A helical minibinder against phthalate dioxygenase reductase

The target was phthalate dioxygenase reductase from Actinomycetes, or possibly a single domain of it.

Target sequence: MSSTKPETTGNGTGNKPFSVYLALSEKEYEVPADKSILKVLEEAGESVISSCQEGTCGTCETPVLSGTVDHRCRVLDDEEREANDTMMICVSRACGNRLELDM

Starting sequence of the 90-residue binder: SMIYEEIRREFERIMEEFIRNLKGEGYEEIFREFFLRQRNKMILRARHELKTRSKKYRSAKARRKMIREIKKMMREYYLKKKRELKKRFQ

In silico complex, binder last:
Amino acid sequence: MSSTKPETTGNGTGNKPFSVYLALSEKEYEVPADKSILKVLEEAGESVISSCQEGTCGTCETPVLSGTVDHRCRVLDDEEREANDTMMICVSRACGNRLELDM
Amino acid sequence: SMIYEEIRREFERIMEEFIRNLKGEGYEEIFREFFLRQRNKMILRARHELKTRSKKYRSAKARRKMIREIKKMMREYYLKKKRELKKRFQ
Repeated sequence: MSSTKPETTGNGTGNKPFSVYLALSEKEYEVPADKSILKVLEEAGESVISSCQEGTCGTCETPVLSGTVDHRCRVLDDEEREANDTMMICVSRACGNRLELDM
Repeated sequence: SMIYEEIRREFERIMEEFIRNLKGEGYEEIFREFFLRQRNKMILRARHELKTRSKKYRSAKARRKMIREIKKMMREYYLKKKRELKKRFQ
């Protein structure tokens, strides 16, 4: 008898769910493995800016107040990624369980 | 920067006019929603102005840095006015 729960909370792309807190909106959202932060926030009616949604134009850049970013954009250089104080919410995710964003 | 100050001045003008006319009922959500919408409009305007009007901001990285400063200014403004409104309508 097995109670195995495979580590499949992601959607097979290496994504894991995590939460995001919007410090200005004072709201917390769950980001499932199959949706971006941007998509979750759009569906919730938050005021978001996006253009390319591919992580290449930088319009979705959002300051990060806490948490470690899993950077997946093509815009930020190594120095900017290492600073961990901003992210492209259209493609990037969390390394841990939670991010706090300045929005 | 000239663009930074133009954005700050216009943002503050728009927000001060809105705040002046703000009524007490439901003020927190009304203020927050207006702020967030104006913040996004100002960010888009700032990105356009930086790209088109300044040799200094030809680099995408330089533009991102200035946009980050503008966002910080607007966040600080929001928090300050939120405290003032709480006193005004308590």

The site lay largely on loops. It included the target's nonpolar L24 and I49, a stretch from C57 to P63, and the acidic E26, D77, E79, E80 and D102, and the binder faced it with its second and third helices. All structures and binding effects described here, however plausible, were computed and not measured. Each variant was made from, and compared with, the best design so far, called the parent.

The first variant combined R37→N, R64→K and R68→Y. R37 had grazed target S47, R64 had lain against target V75 and L76 and paired with E80, and R68 had formed salt bridges to target E61 and E80. Predicted affinity fell sharply, and no reliable complex emerged. Tyrosine cannot form those salt bridges and lysine offers fewer hydrogen bonds than arginine, so weaker charge pairing was a likely cause.

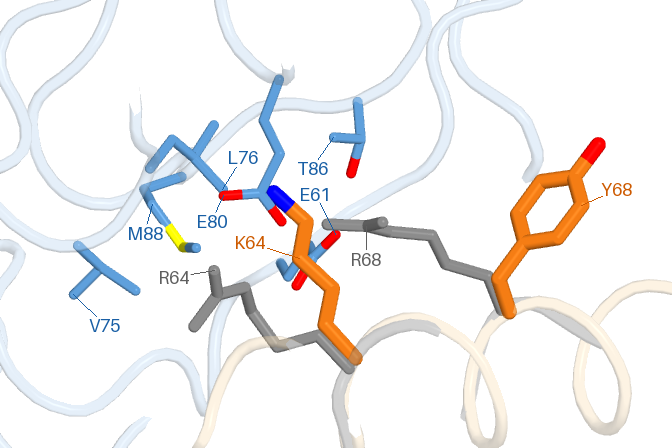
R64→K and R68→Y overlaid on the parent's pose near target E61 and E80, with old side chains gray, new ones orange and target residues blue. Throughout, dashed lines are the polar contacts of just the one model drawn; a bond that most other predictions lack is treated as absent in the text.

R32→H, L36→Y and R68→N replaced contacts with target S25, L24 and the E61/E80 pair, respectively. The computed effect on binding was strongly unfavorable. The binder could not be placed with confidence, perhaps because a neutral residue at 68 again left the glutamates short of a partner.

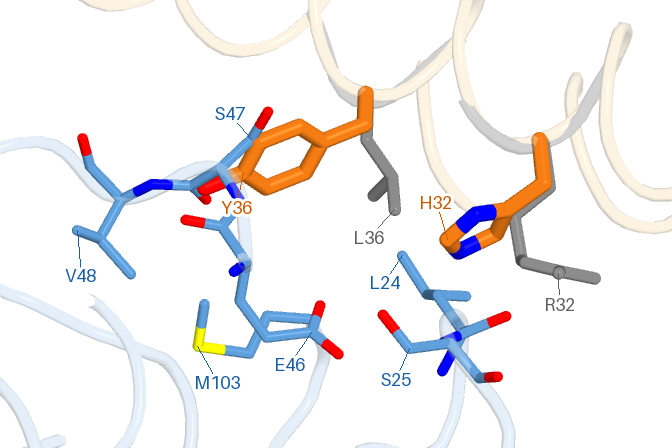
L36→Y and R32→H overlaid on the parent's pose near target L24 and S25.

Of M2→R, R39→K and E69→K, only R39→K altered a contact residue, an arginine hydrogen-bonded to the backbone of target D102. The model suggested enhanced recognition, and this variant became the parent. K39 rested against target L24, while R2 and K69 made no lasting contact. Lysine's hydrocarbon stem may have suited the leucine, and added positive charge the acidic site, but these effects could not be separated.

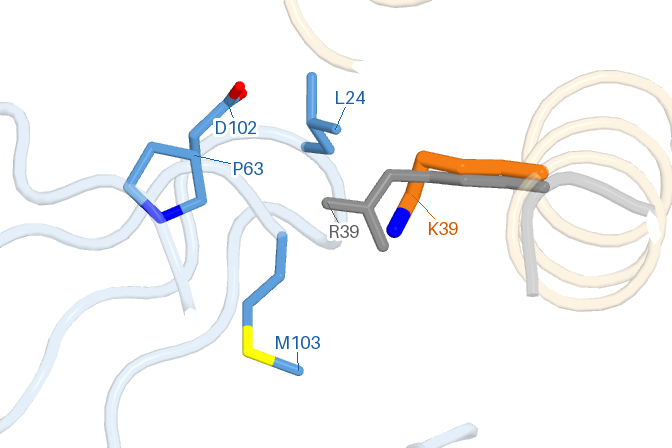
R39→K beside target L24 and D102.

N40→F, I43→V and R64→L followed. N40 and I43 had both touched target I49, N40 had hydrogen-bonded to the target's S47 backbone, and R64 now bonded to its V75 backbone as well as E80. Put simply, this binder was predicted to stick far less tightly. No dependable pose was found, plausibly because phenylalanine and leucine side chains cannot make those polar bonds.

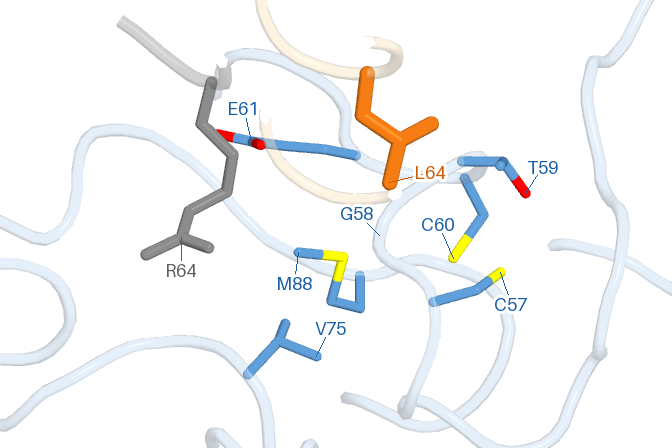
R64→L overlaid on the parent's pose near target E61 and V75.

N40→F was then paired with K61→R and R75→D. K61 had formed salt bridges to target D77 and E79, and R75 to target D102. Modelled affinity worsened greatly, leaving the binding mode unresolved. Besides the loss of N40's hydrogen bond, an aspartate facing D102 would be expected to turn attraction into repulsion.

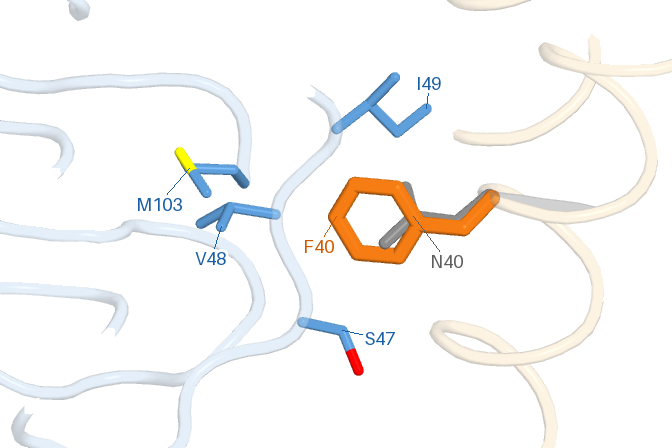
N40→F overlaid on the parent's pose near target S47 and I49.

F35→W, K61→R and R64→A changed a contact with target L24 and two side chains that reached the target's acidic 77–80 segment. The prediction was highly unfavorable, with no credible pose. Position 61 kept its charge, so cutting R64 back to a methyl group seemed the likelier cause, although tryptophan's bulk may have contributed.

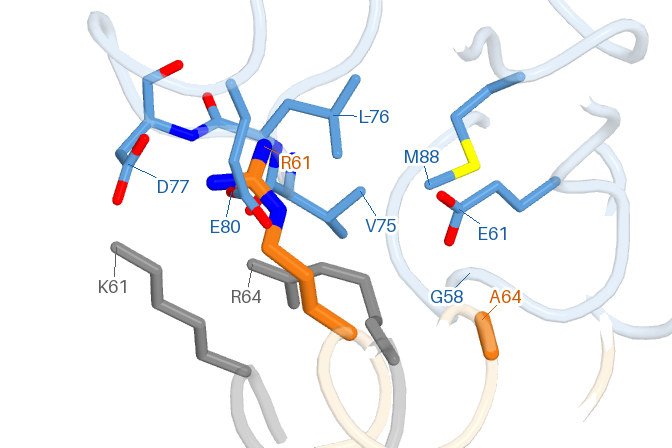
R64→A and K61→R overlaid on the parent's pose near target V75, D77 and E80.

R37→K, E49→L and I67→L involved no residue in steady contact with the target. The model indicated better recognition, and all three mutations were carried forward. The new side chains also stayed clear of the target, but binder R64 gained contact with target E61, and R68 with target T86. Any benefit was presumably indirect, perhaps because leucine favors a helix more than isoleucine does, or because a negative charge had been removed.

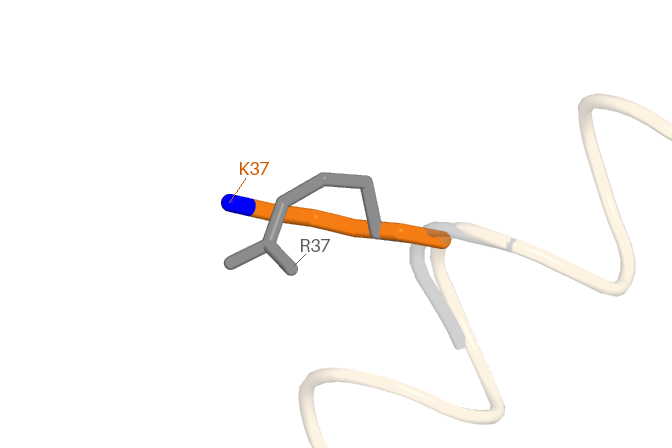
R37→K, with no target residue near enough to be drawn.

Next came L36→I, K71→T and F89→L. L36 had touched target L24 and S25, K71 had bonded to the target's E61 backbone and leaned on P63, and F89 lay outside the interface. The variant was expected to hold much less tightly. I36 retained only L24, T71 scarcely reached P63, and binder R68 and R75 lost their contacts with target T86 and L65. Threonine was probably too short to replace lysine.

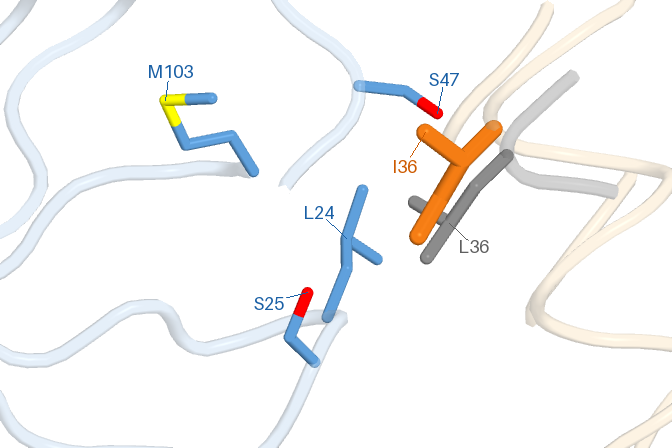
L36→I beside target L24 and S25.

In K39→E, R47→M and Y78→L, positions 39 and 78 had both rested on target L24, and R47 on target T59. Computed affinity dropped steeply. M47 and L78 kept those partners, but E39 disengaged, and despite some new packing, salt bridges from binder R32 to target E26 and from K61 to target E79 disappeared. Reduced positive charge may have made the acidic surface less accommodating.

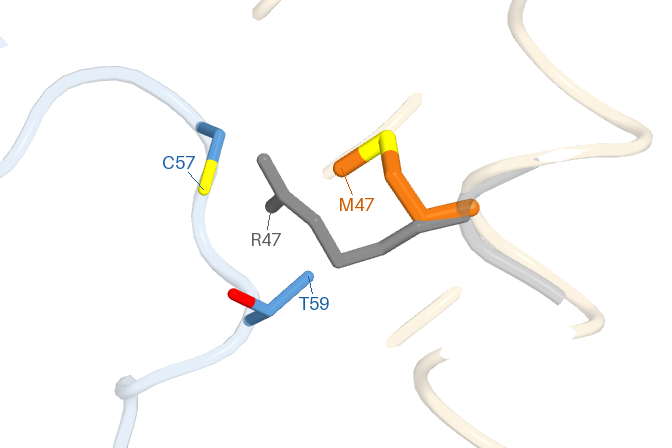
R47→M beside target C57 and T59, with the parent overlaid on the new pose.

I43→K, R47→H and R64→N altered a contact with target I49, another with T59, and the arginine spanning target E61, V75, L76 and E80. The effect on binding was predicted to be severely unfavorable, and the pose was uncertain. Lysine would bring charge against a hydrophobic partner, while asparagine lacks arginine's charge and reach.

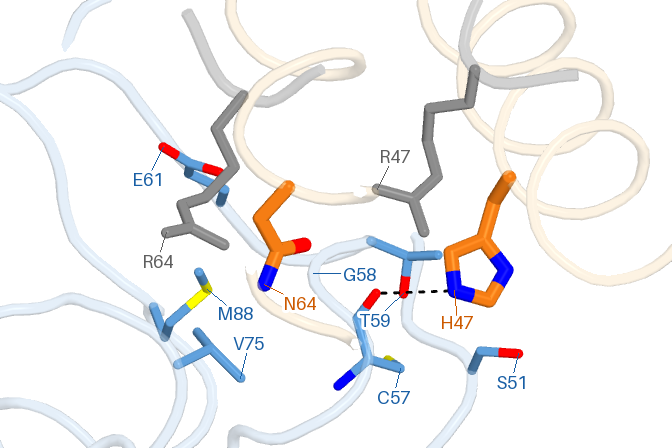
R64→N and R47→H overlaid on the parent's pose near target T59, E61 and V75.

R47→L, K61→P and K71→R affected residues that had met target T59, D77/E79 and E61/P63, respectively. The model pointed to greatly hindered recognition. R71 bonded to the target backbone at G58, T59 and E61, but L47 only brushed the surface, P61 lost contact, and binder F35 and K39 left target L24. Proline removed the salt bridges and may have distorted the helix, so the extra hydrogen bonds evidently did not compensate.

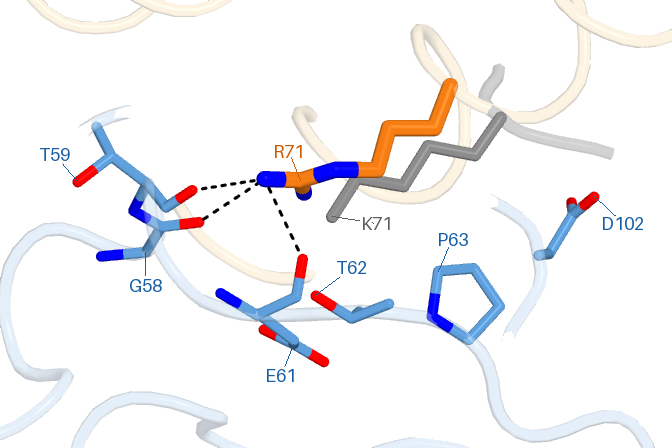
K71→R beside target G58, T59 and E61.

K61→H, R64→V and R68→N replaced all three basic residues around target E80. Much looser binding was predicted. The binder shifted, with H61 just reaching target E79, V64 touching E80 and A83, and N68 hydrogen-bonding to D85. The lost salt bridges had probably held the helix in register.

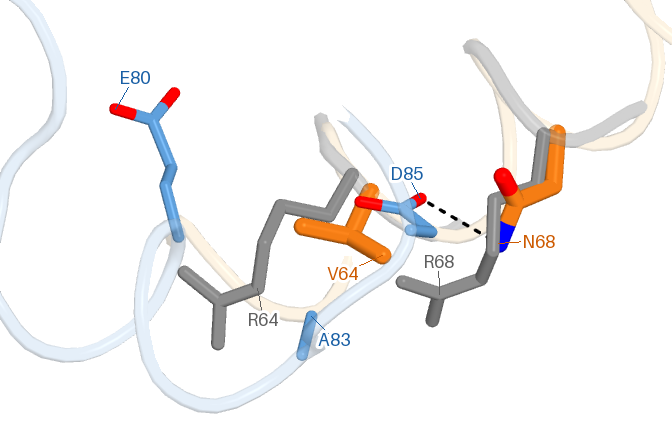
R64→V and R68→N beside target E80, A83 and D85, with the parent overlaid on the new pose.

I43→F, R47→S and R64→M exchanged side chains that had engaged target I49, T59 and the region around E80. Predicted affinity declined markedly. The binder adopted another pose, in which F43 and S47 had no steady partners and M64 touched target C57. Methionine's length apparently could not substitute for arginine's polar tip, though the other mutations may also have dislodged the binder.

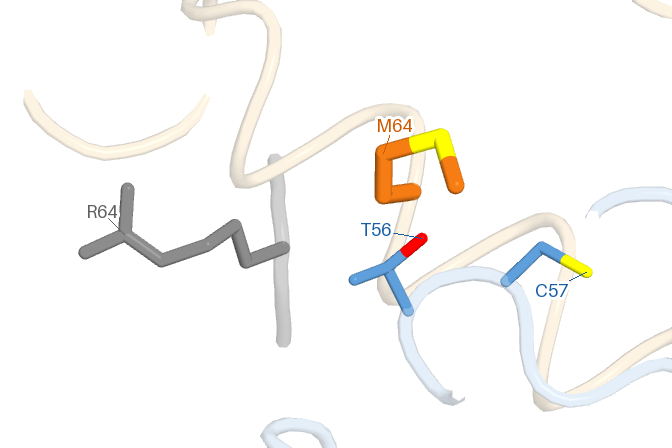
R64→M beside target T56 and C57, with the parent overlaid on the new pose.

L44→V, R64→I and R68→K modified a contact with target I49 and both arginines paired with target E80. The computed verdict was strongly unfavorable, with no trustworthy placement. Keeping a charge at 68 was not enough, possibly because position 64 had lost its own and valine offered I49 less surface.

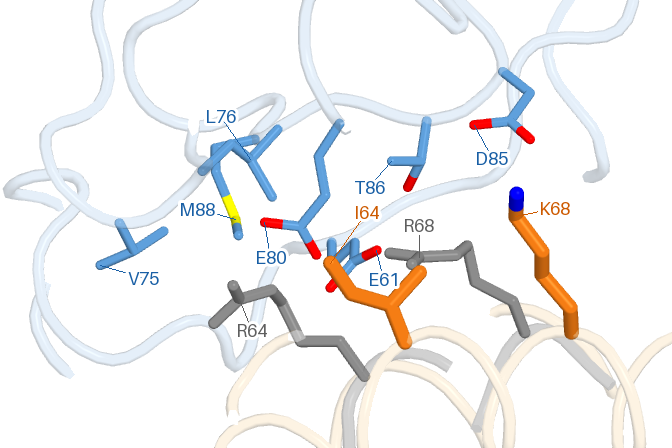
R64→I and R68→K overlaid on the parent's pose near target E61 and E80.

K39→S, N40→S and R75→K acted on residues touching target L24, S47/I49 and L65/D102, respectively. The model suggested far poorer recognition and gave no convincing complex. The serines were probably too short to preserve the packing, which left the effect of lysine at 75 unclear.

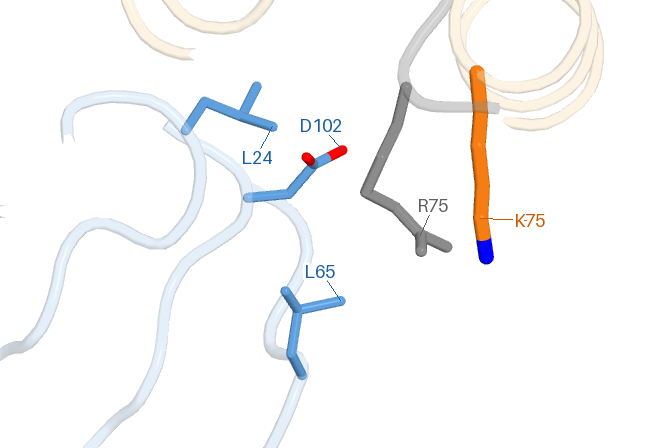
R75→K overlaid on the parent's pose near target L65 and D102.

I43→Q and L44→F changed the pair resting on target I49, while Y78→A removed a ring from target L24. The binder was expected to stick far more weakly. Q43 barely met I49, F44 and A78 made no stable contact, and binder N40 lost one hydrogen bond to target S47. Poorer coverage of both hydrophobic spots was the likely explanation.

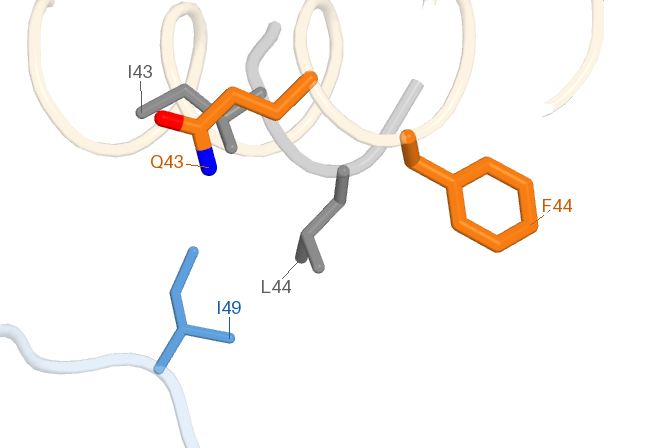
I43→Q and L44→F beside target I49.

K39→D, L44→I and R47→Y replaced contacts with target L24, I49 and T59, in that order. Modelled affinity was greatly reduced, and no pose could be assigned reliably. As with glutamate earlier, an acid at 39 coincided with the loss of R47, so the two possible causes remained confounded.

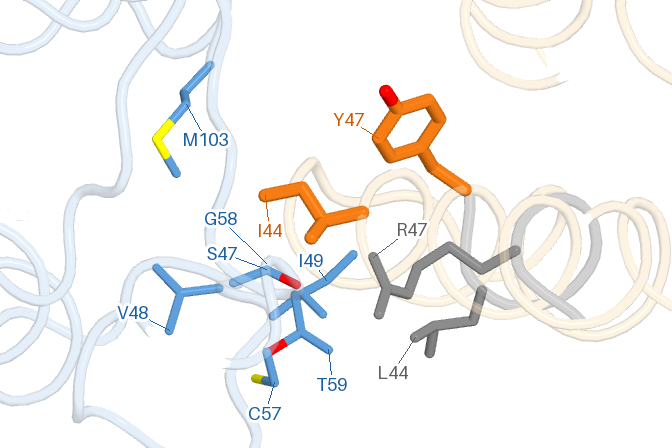
R47→Y and L44→I overlaid on the parent's pose near target I49 and T59.

R47→I, K61→R and R64→F altered the contacts with target T59, D77/E79 and the region around E80. The predicted effect was again very unfavorable. The binder docked differently, with I47 and R61 disengaged and F64 against target T56, C57 and V75. The ring found packing partners but presumably could not replace the salt bridge and backbone hydrogen bond.

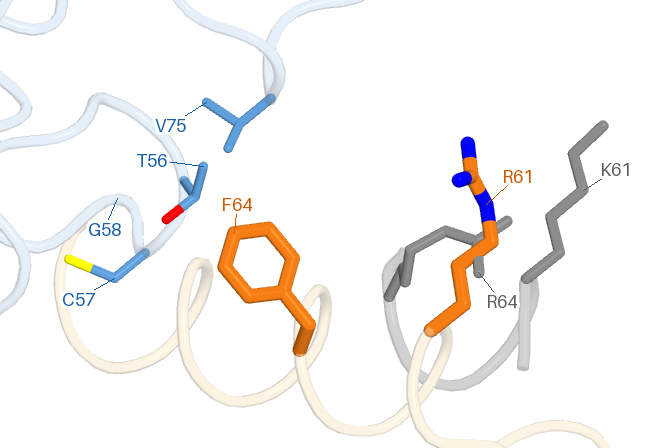
R64→F and K61→R beside target C57 and V75, with the parent overlaid on the new pose.

The best design overall carried M2→R, R39→K and E69→K together with R37→K, E49→L and I67→L. It was predicted to bind far better than the starting design, through a confidently modelled interface.

Final sequence: SRIYEEIRREFERIMEEFIRNLKGEGYEEIFREFFLKQKNKMILRARHLLKTRSKKYRSAKARRKMLRKIKKMMREYYLKKKRELKKRFQ

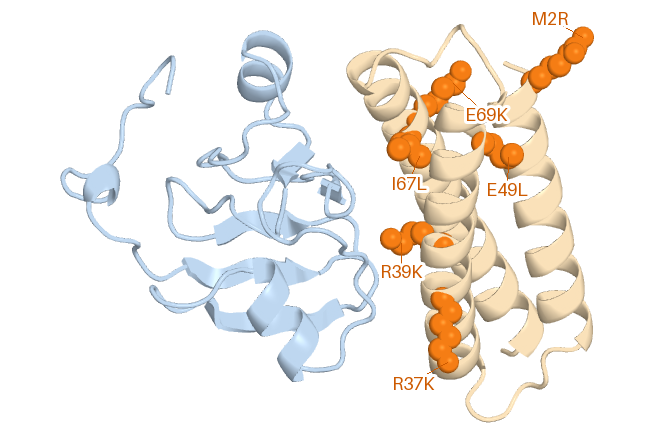
The final complex, with the target pale blue, the binder pale orange and side chains differing from the start as orange spheres.

The predictions favored long, positively charged side chains along the binder's third helix: K61 for target D77 and E79, R64 and R68 for the region around E61 and E80, K71 for the E61 backbone, R75 for D102 and K82 for E26. They also favored aliphatic I43 and L44 on target I49, with the amide of N40 bonding to S47 and R47 lying on T59. Target L24 was best covered by binder F35, L36, K39 and Y78, with R32 reaching target E26 alongside.

Since mutations always came in groups, these preferences were inferences. The most consistent was to retain R64, as every variant that replaced it fared far worse, and the same held for R47 and R68. The predictions also argued against acids at 39 or 75, proline at 61, and shortening the side chains that reached the target. They favored leaving those contacts nearly intact and making modest changes around them.